The target was a DUF7344 domain-containing protein from Haladaptatus.

Target sequence: MQSSNDLNHRGTSDNRNRIISVEDVFEVLTAPERRAVLYVLCRRQKPMAVEELSEDVASVQIGNARDTPERLITSLRHVHLPKLEQFSLVQYDCDSNSVEINRLPLRLKRYLRFTAEDELGVCSEDATA

Starting nanobody, numbered sequentially along the chain: QVQLQESGGGLVQAGGSLRLSCVASGRTDGLKNMVWFRQAPGKERKFVAAIVGSETLYAESVKGRFTISRDNAKNTVHLQMNSLKPEDTAVYYCHSFGGRGFTDYWGKGTQVTVSS

Predicted starting complex, target first:
């Protein structure tokens, strides 16, 4: 497995206007944990320890979480955060156990706002959080 | 608490058409986003088409050939598949996500086989 982690994610194009394919959007959005992570990180807009993130994700899903706390944090570390990093949506440093949201592509933000309206009962805008 | 059941798969010759249906039953209030995925043998599951809110979306490989539609009165989503190609051979899965309750639902799948 080689993720040379080209330091040049921005070397070929401006990330601000990066186009994410519809296919990739739906790959991201098909896990409730990944949607919840994005809601939490978009509201916080600062680096978080994975343990703190896991607690906030569980809180967002209150009454509907399907995993124990131990299973949730394990899946975040080994499945969901790596997946989100694969699409450059977060910076995940597993050595320092830290995660930070990147600037999201506009197409993804649009659909994420749409899902947040139903799942959180509010618009997912940063102005009030 | 919600069950999704696909139907309409089968064997068809290239150039032919099939119409898949996905019927939702159980507590279906709050189901908003309906998606079709497909999985070819030995490959990862891939997005095909979705209804998100009032918008329809398609994978590039199926644009112009497939049409997704919804019948809210019957809690059913359809995938009309025209001009089928052998590459469309896969198990097709219905999926719902993003409604109230943070719960994702998957159907059991229906096989589509396109012979040349």
């Amino acid at each position: 497995m080689q993720s040379s982690n080209d330091l040049n994610h921005r070397g070929t194009s401006d990330n601000r206007n990066r186009i994410i394919s519809v296919e990739d959007v739906f790959e991201v959005l098909t896990a409730p944990e990944r949607r919840a992570v994005l809601y939490v990180l978009c509201r916080r807009q600062k680096p978080m320890a994975v343990e703190e993130l896991s607690e906030d994700v569980a809180s967002v899903q209150i009454g509907n979480a399907r995993d124990t706390p131990e299973r949730l944090i394990t899946s975040l570390r080994h499945v969901h955060l790596p997946k989100l990093e694969q699409f450059s949506l977060v910076q995940y440093d597993c050595d320092s156990n830290s995660v930070e949201i990147n600037r999201l592509p506009l197409r993804l933000k649009r659909y994420l706002r749409f899902t947040a309206e139903d799942e959180l009962g509010v618009c997912s805008e940063d102005a009030t959080a | 608490q919600v069950q999704l059941q696909e139907s309409g798969g089968g064997l068809v010759q290239a150039g032919g058409s099939l119409r898949l249906s996905c019927v939702a039953s159980g507590r279906t209030d709050g189901l908003k986003n309906m998606v079709w995925f497909r999985q070819a043998p030995g490959k990862e599951r891939k997005f095909v088409a979705a209804i998100v809110g009032s918008e329809t979306l398609y994978a590039e490989s199926v644009k112009g050939r497939f049409t997704i539609s919804r019948d809210n009165a019957k809690n059913t989503v359809h995938l009309q598949m025209n001009s089928l190609k052998p590459e469309d051979t896969a198990v097709y899965y219905c999926h719902s996500f993003g409604g109230r309750g943070f719960t994702d639902y998957w159907g059991k799948g229906t096989q589509v086989t396109v012979s040349s």

All structures and binding effects described here were inferred by computation, and none was measured.

The first design was G101→N + D104→P, both in the binder's CDR3. G101 had grazed target N64, and D104 had formed a salt bridge with target R35. The predicted effect was strongly negative, so the starting nanobody remained the parent sequence. No reliable pose emerged. Proline may have restricted the loop's backbone, but its effect could not be separated from that of the asparagine.

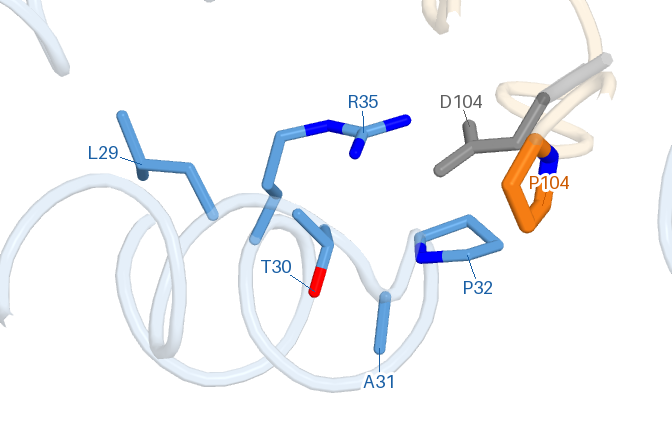
D104→P overlaid on the parent pose near target P32 and R35, with the old side chain in gray, the new one in orange and target residues in blue. Dashes in these pictures mark polar contacts in a single prediction; the discussion ignores those that don't recur across predictions.

Next came H95→T + G101→L + F102→I, also in CDR3. H95 and G101 had lightly touched target T30 and N64, respectively, while F102 had rested against target P32, A36, Y39, V60, Q61, E119 and L120. This design was inferior by the score and was dropped. None of the new residues held a steady contact, and binder F97 and D104 both lost target R35. Removing the broad aromatic surface of F102 was a plausible cause, though it was never tested alone.

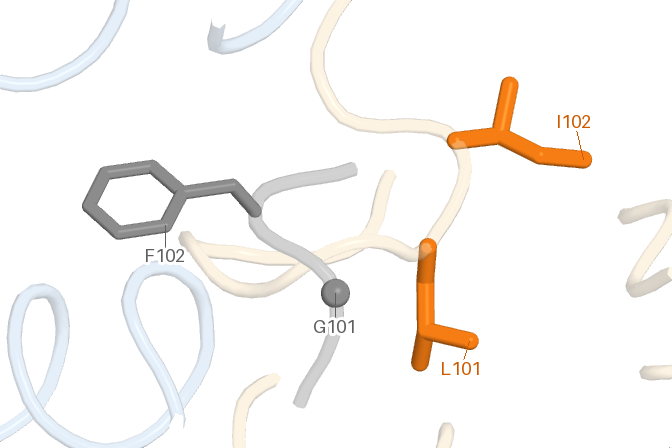
F102→I and G101→L, with the old binder overlaid on the new pose and no target residue close enough to draw.

N33→I + F97→V paired CDR1 with CDR3. N33 had brushed target F114 and T115, and F97 had lain against target F26, L29, R35 and T115. By the model, the design was more likely to bind, and it became the parent sequence. I33 settled against target F114, the smaller V97 kept target L29 and R35, and binder E55 gained a salt bridge to target R107. A branched hydrocarbon at position 33 probably suited the neighboring aromatic ring better than a polar amide did.

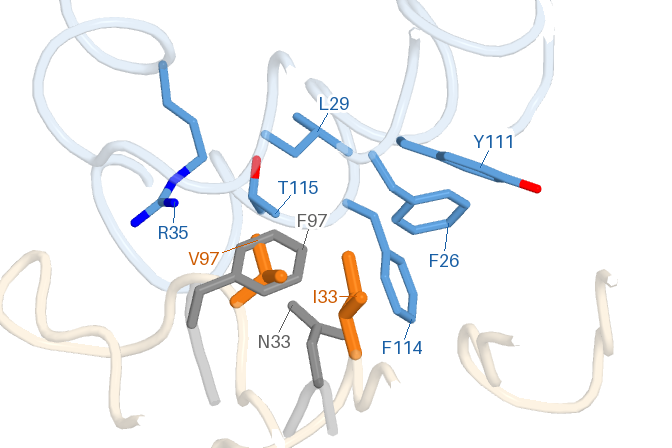
F97→V and N33→I among target F26, L29, R35, Y111, F114 and T115.

In L31→G + G101→P + D104→L, the CDR1 leucine had made no lasting contact, while the backbone of G101 had hydrogen-bonded to target N64. D104 had paired with target R35 but also sat near the like charge of target E119. The predicted effect was positive, and all three replacements were carried forward.

L104 lay against target P32, G63 and N64, G31 grazed target D118, and P101 had no steady partner. Binder I33 added target F26 and Y111, and binder K32 gained a backbone hydrogen bond to target D118, although binder E55, V97 and F102 gave up some contacts. Relief of charge repulsion and better hydrophobic packing may have outweighed the lost salt bridge, but no replacement could be credited individually.

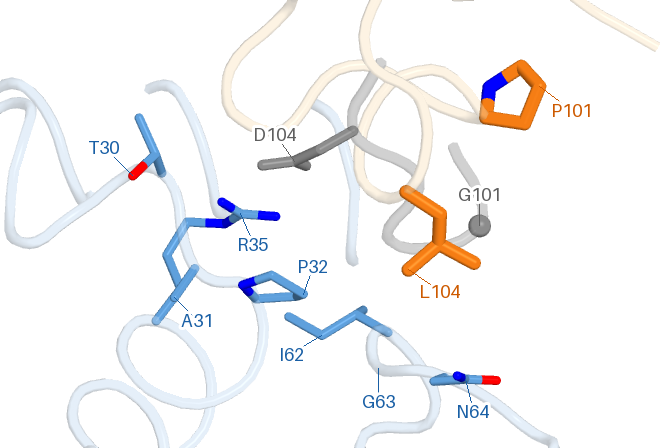
D104→L and G101→P near target P32, R35, I62, G63 and N64.

G98→N + T103→L replaced a CDR3 glycine that had skimmed target R35, T115, D118 and E119, and a threonine that had hydrogen-bonded to target R35. The design was far inferior by the score and was discarded. N98 pressed against target T115 and D118, whereas L103 found no stable contact. Leucine's side chain could not supply the hydrogen bond, and the loop may also have needed glycine's flexibility.

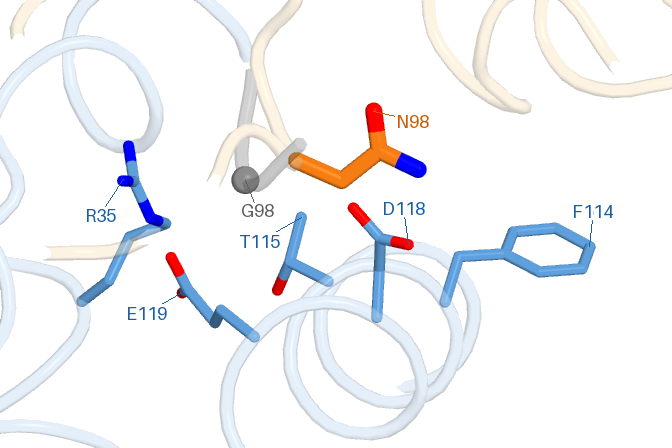
G98→N beside target R35, F114, T115, D118 and E119.

D29→R + G99→R + R100→N followed. D29 in CDR1 had held no steady contact, while in CDR3 G99 had brushed target D118 and R100 had leaned on target E119. The predicted effect was about neutral, and the parent sequence stayed. R99 lay against target D118, but neither R29 nor N100 engaged the target consistently. The gain and the loss may have offset each other, or neither mattered much.

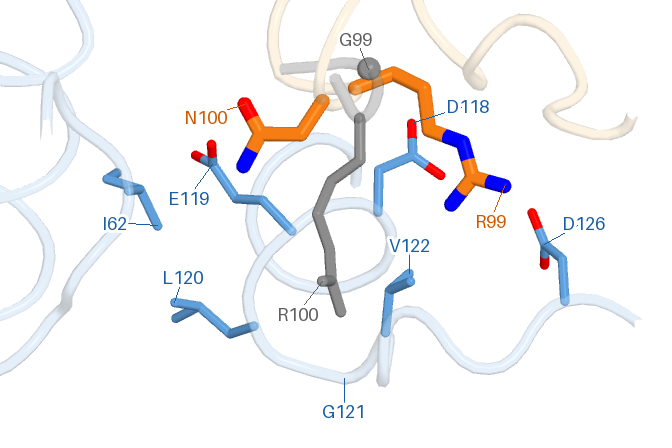
R100→N and G99→R near target I62, D118, E119 and L120.

M34→I changed a CDR1 residue with no persistent target contact. The design was superior by the score and took over as the parent sequence. I34 made no steady contact either, and binder F37 lost its packing against target F26, so the contacts did not explain the gain. The β-branched side chain might have supported CDR1 from within.

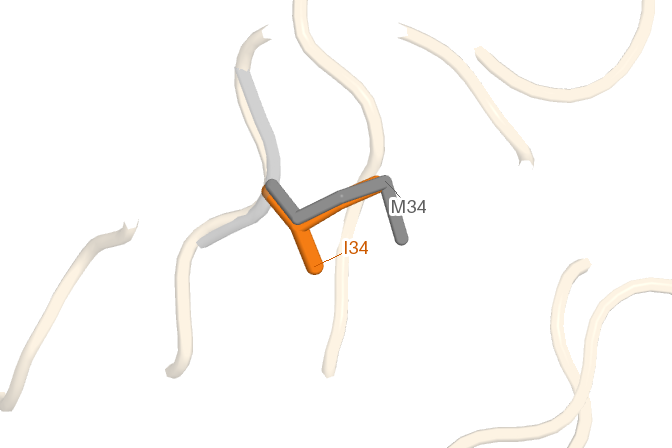
M34→I, with no target residue near enough to be shown.

E55→F replaced the CDR2 glutamate that had formed salt bridges with target R107 and R110. By the model, this design was much less likely to bind, and it was not kept. It could not be placed on the target with confidence. Phenylalanine had no negative charge to offer the arginines, which probably accounted for the loss.

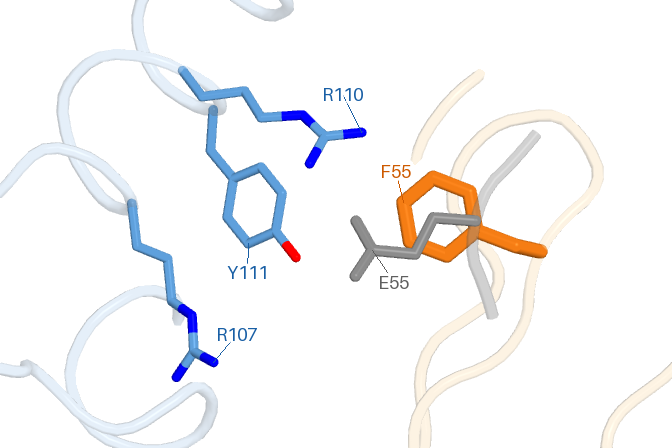
E55→F beside target R107, R110 and Y111.

Another design combined E55→Q + G98→A + L104→F. E55 had paired with target R107 and R110, G98 had skimmed target R35, T115, D118 and E119, and L104 by now only grazed target P32, I62 and G63. The predicted effect was strongly negative, leaving the parent sequence unchanged. The pose was too uncertain to read contacts from. Glutamine kept glutamate's shape without its charge, consistent with a need for an acid there, although either CDR3 replacement could also have contributed.

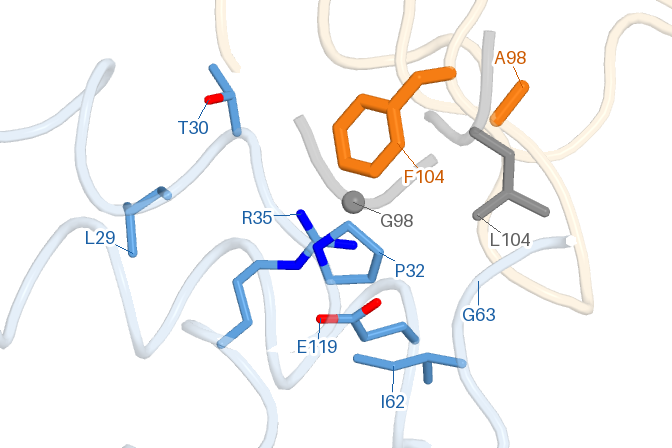
L104→F and G98→A near target P32, R35, I62, G63 and E119.

V97→T + G98→D + R100→Y stayed within CDR3. V97 had rested on target L29, and G98 had made the same light contacts. R100 had lain along target E119 and hydrogen-bonded to the backbone of target Q61 and E119. This design was far inferior by the score and was set aside. With no dependable pose, the cause was uncertain, but an aspartate near target D118 and E119 could have been repelled, and threonine would have made a hydrophobic contact more polar.

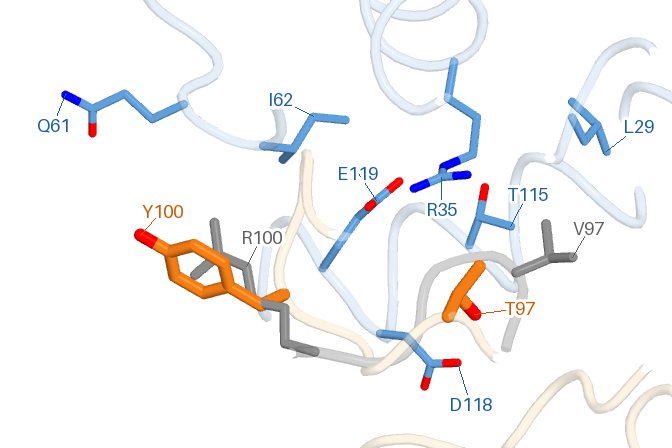
V97→T and R100→Y overlaid on the parent pose, near target L29, R35, Q61 and E119.

I33→N restored the original CDR1 residue where isoleucine had nestled against target F26, Y111 and F114. The model made this design much less likely to bind, so I33 stayed. No convincing pose was found. The reversal isolated position 33 and suggested that, in this parent sequence, the aromatic patch needed a nonpolar partner. An amide is costly to bury without hydrogen bonds to replace those it makes with water.

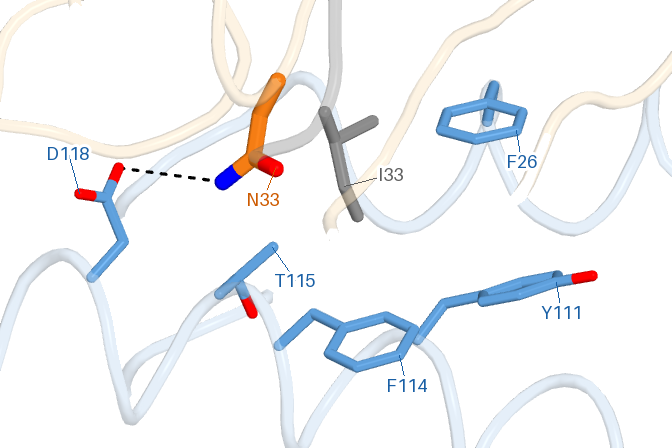
I33→N among target F26, Y111, F114, T115 and D118.

L57→F enlarged a CDR2 side chain that had sat against target V22, F26 and Y111. The predicted effect was large and negative, and leucine was retained. F57 touched the same residues, and binder V97 and F102 gained contacts, but binder K32 lost its salt bridges to target E117 and D118, along with its packing on the latter. The bulkier ring may have shifted the binder enough to break those charge pairs.

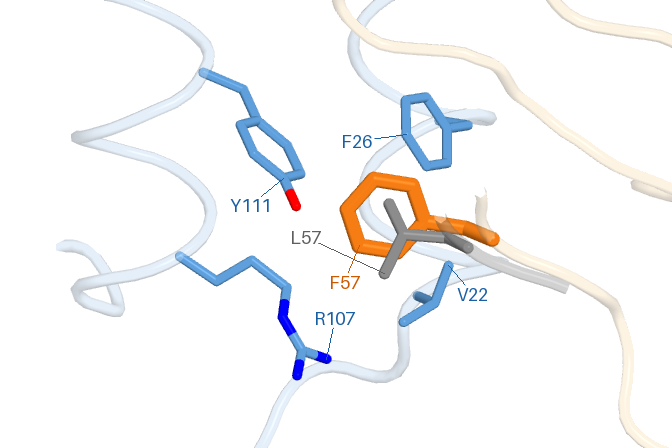
L57→F beside target V22, F26, R107 and Y111.

G98→R changed only the glycine lying lightly against target R35, T115, D118 and E119. By the score it was far inferior, and the parent sequence stood. R98 engaged target D118 through packing, a salt bridge and a hydrogen bond to its backbone. However, binder K32 lost its own bridge to that aspartate, V97 lost target L29, and R100 lost its hydrogen bond to the backbone of target E119. Together with the other designs that altered G98, this suggested that a side chain there disturbed the surrounding interface.

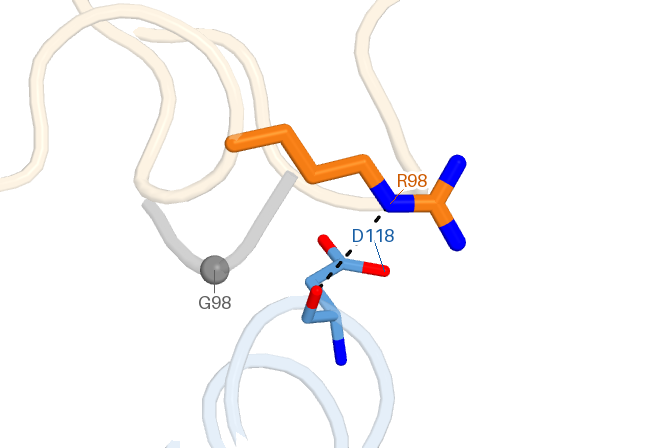
G98→R with target D118, the old binder overlaid on the new pose.

H95→R, at the base of CDR3, replaced a histidine in slight contact with target T30. The design was less likely to bind, by the model, and was not adopted. R95 touched that threonine just as lightly. Binder L104 gained target N64, but E55 lost its bridge to target R107 and T103 its hydrogen bond to target R35, so the cost was probably indirect.

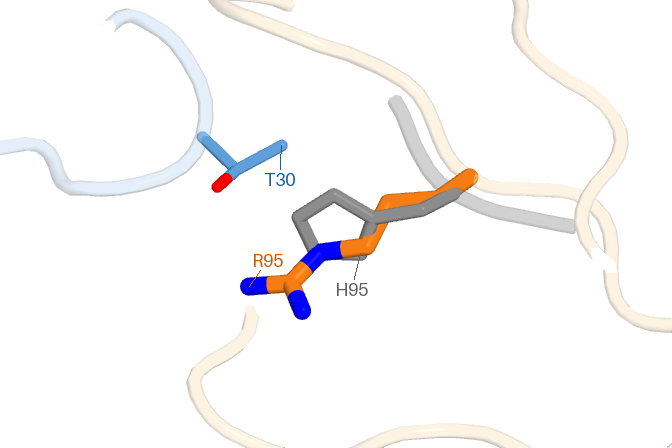
H95→R next to target T30.

V35→A + V52→T altered a CDR1 valine that had met target F26 and a CDR2 valine that had met target F26, Y111 and F114. The predicted effect was sharply negative, and both valines stayed. The design had no trustworthy pose. Shortening one side chain and adding a hydroxyl to the other likely spoiled the fit to the aromatic patch, though their separate shares were unknown.

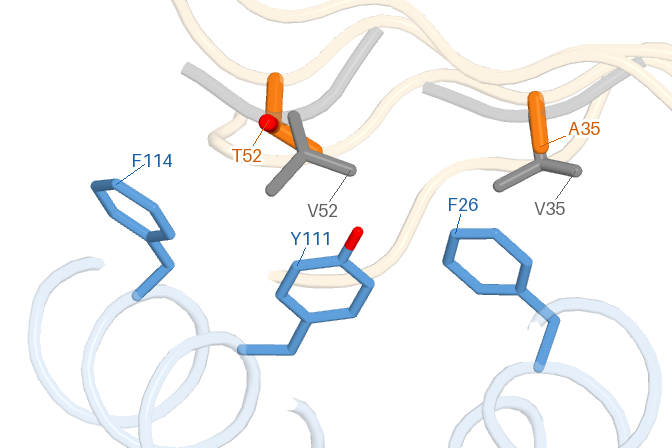
V52→T and V35→A overlaid on the parent pose, with target F26, Y111 and F114.

R100→W replaced the CDR3 arginine that had leaned on target E119 and hydrogen-bonded to the backbone of target Q61 and E119. The design was roughly equal by the score, and the parent sequence was kept. W100 still lay against target E119 but lacked the hydrogen bonds. As with the earlier design containing N100, this implied that the arginine was not essential.

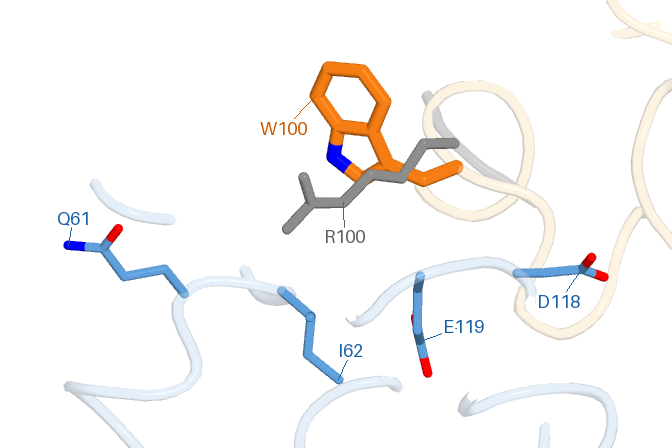
R100→W near target Q61, I62, D118 and E119.

The best design overall carried L31→G + N33→I + M34→I + F97→V + G101→P + D104→L. By the model it was much more likely to bind than the starting nanobody, and its interface was predicted with confidence.

Final sequence: QVQLQESGGGLVQAGGSLRLSCVASGRTDGGKIIVWFRQAPGKERKFVAAIVGSETLYAESVKGRFTISRDNAKNTVHLQMNSLKPEDTAVYYCHSVGGRPFTLYWGKGTQVTVSS

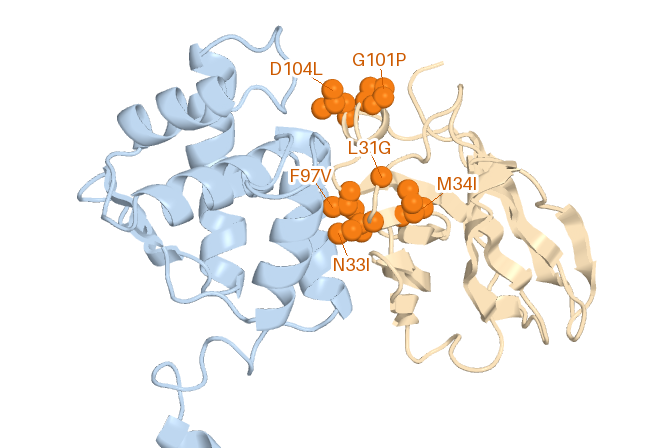
The whole final complex, with the target in pale blue, the binder in pale orange and side chains that differ from the start as orange spheres.

The predictions favored a close hydrophobic fit over target F26, Y111 and F114, supplied by binder I33, V35, A50, V52 and L57. Framework F47 extended that surface to target V22 and E23, framework F37 covered target T30, and a valine at binder position 97 sufficed for target L29. Around this core, they favored complementary charges, with binder E55 facing target R107 and R110 and binder K32 facing target E117 and D118. Binder T103 provided a hydrogen bond to target R35. Within the binder, isoleucine was preferred to methionine at 34, G31, P101 and L104 were supported only as a group, and position 100 tolerated some variation.

The predictions argued against polar or shortened side chains over the aromatic patch, and against giving the binder a phenylalanine at 57, an uncharged residue at 55, an arginine at 95 or any of the side chains tried at 98. New contacts were poor compensation when the modelled salt bridges of binder K32 or E55 were lost.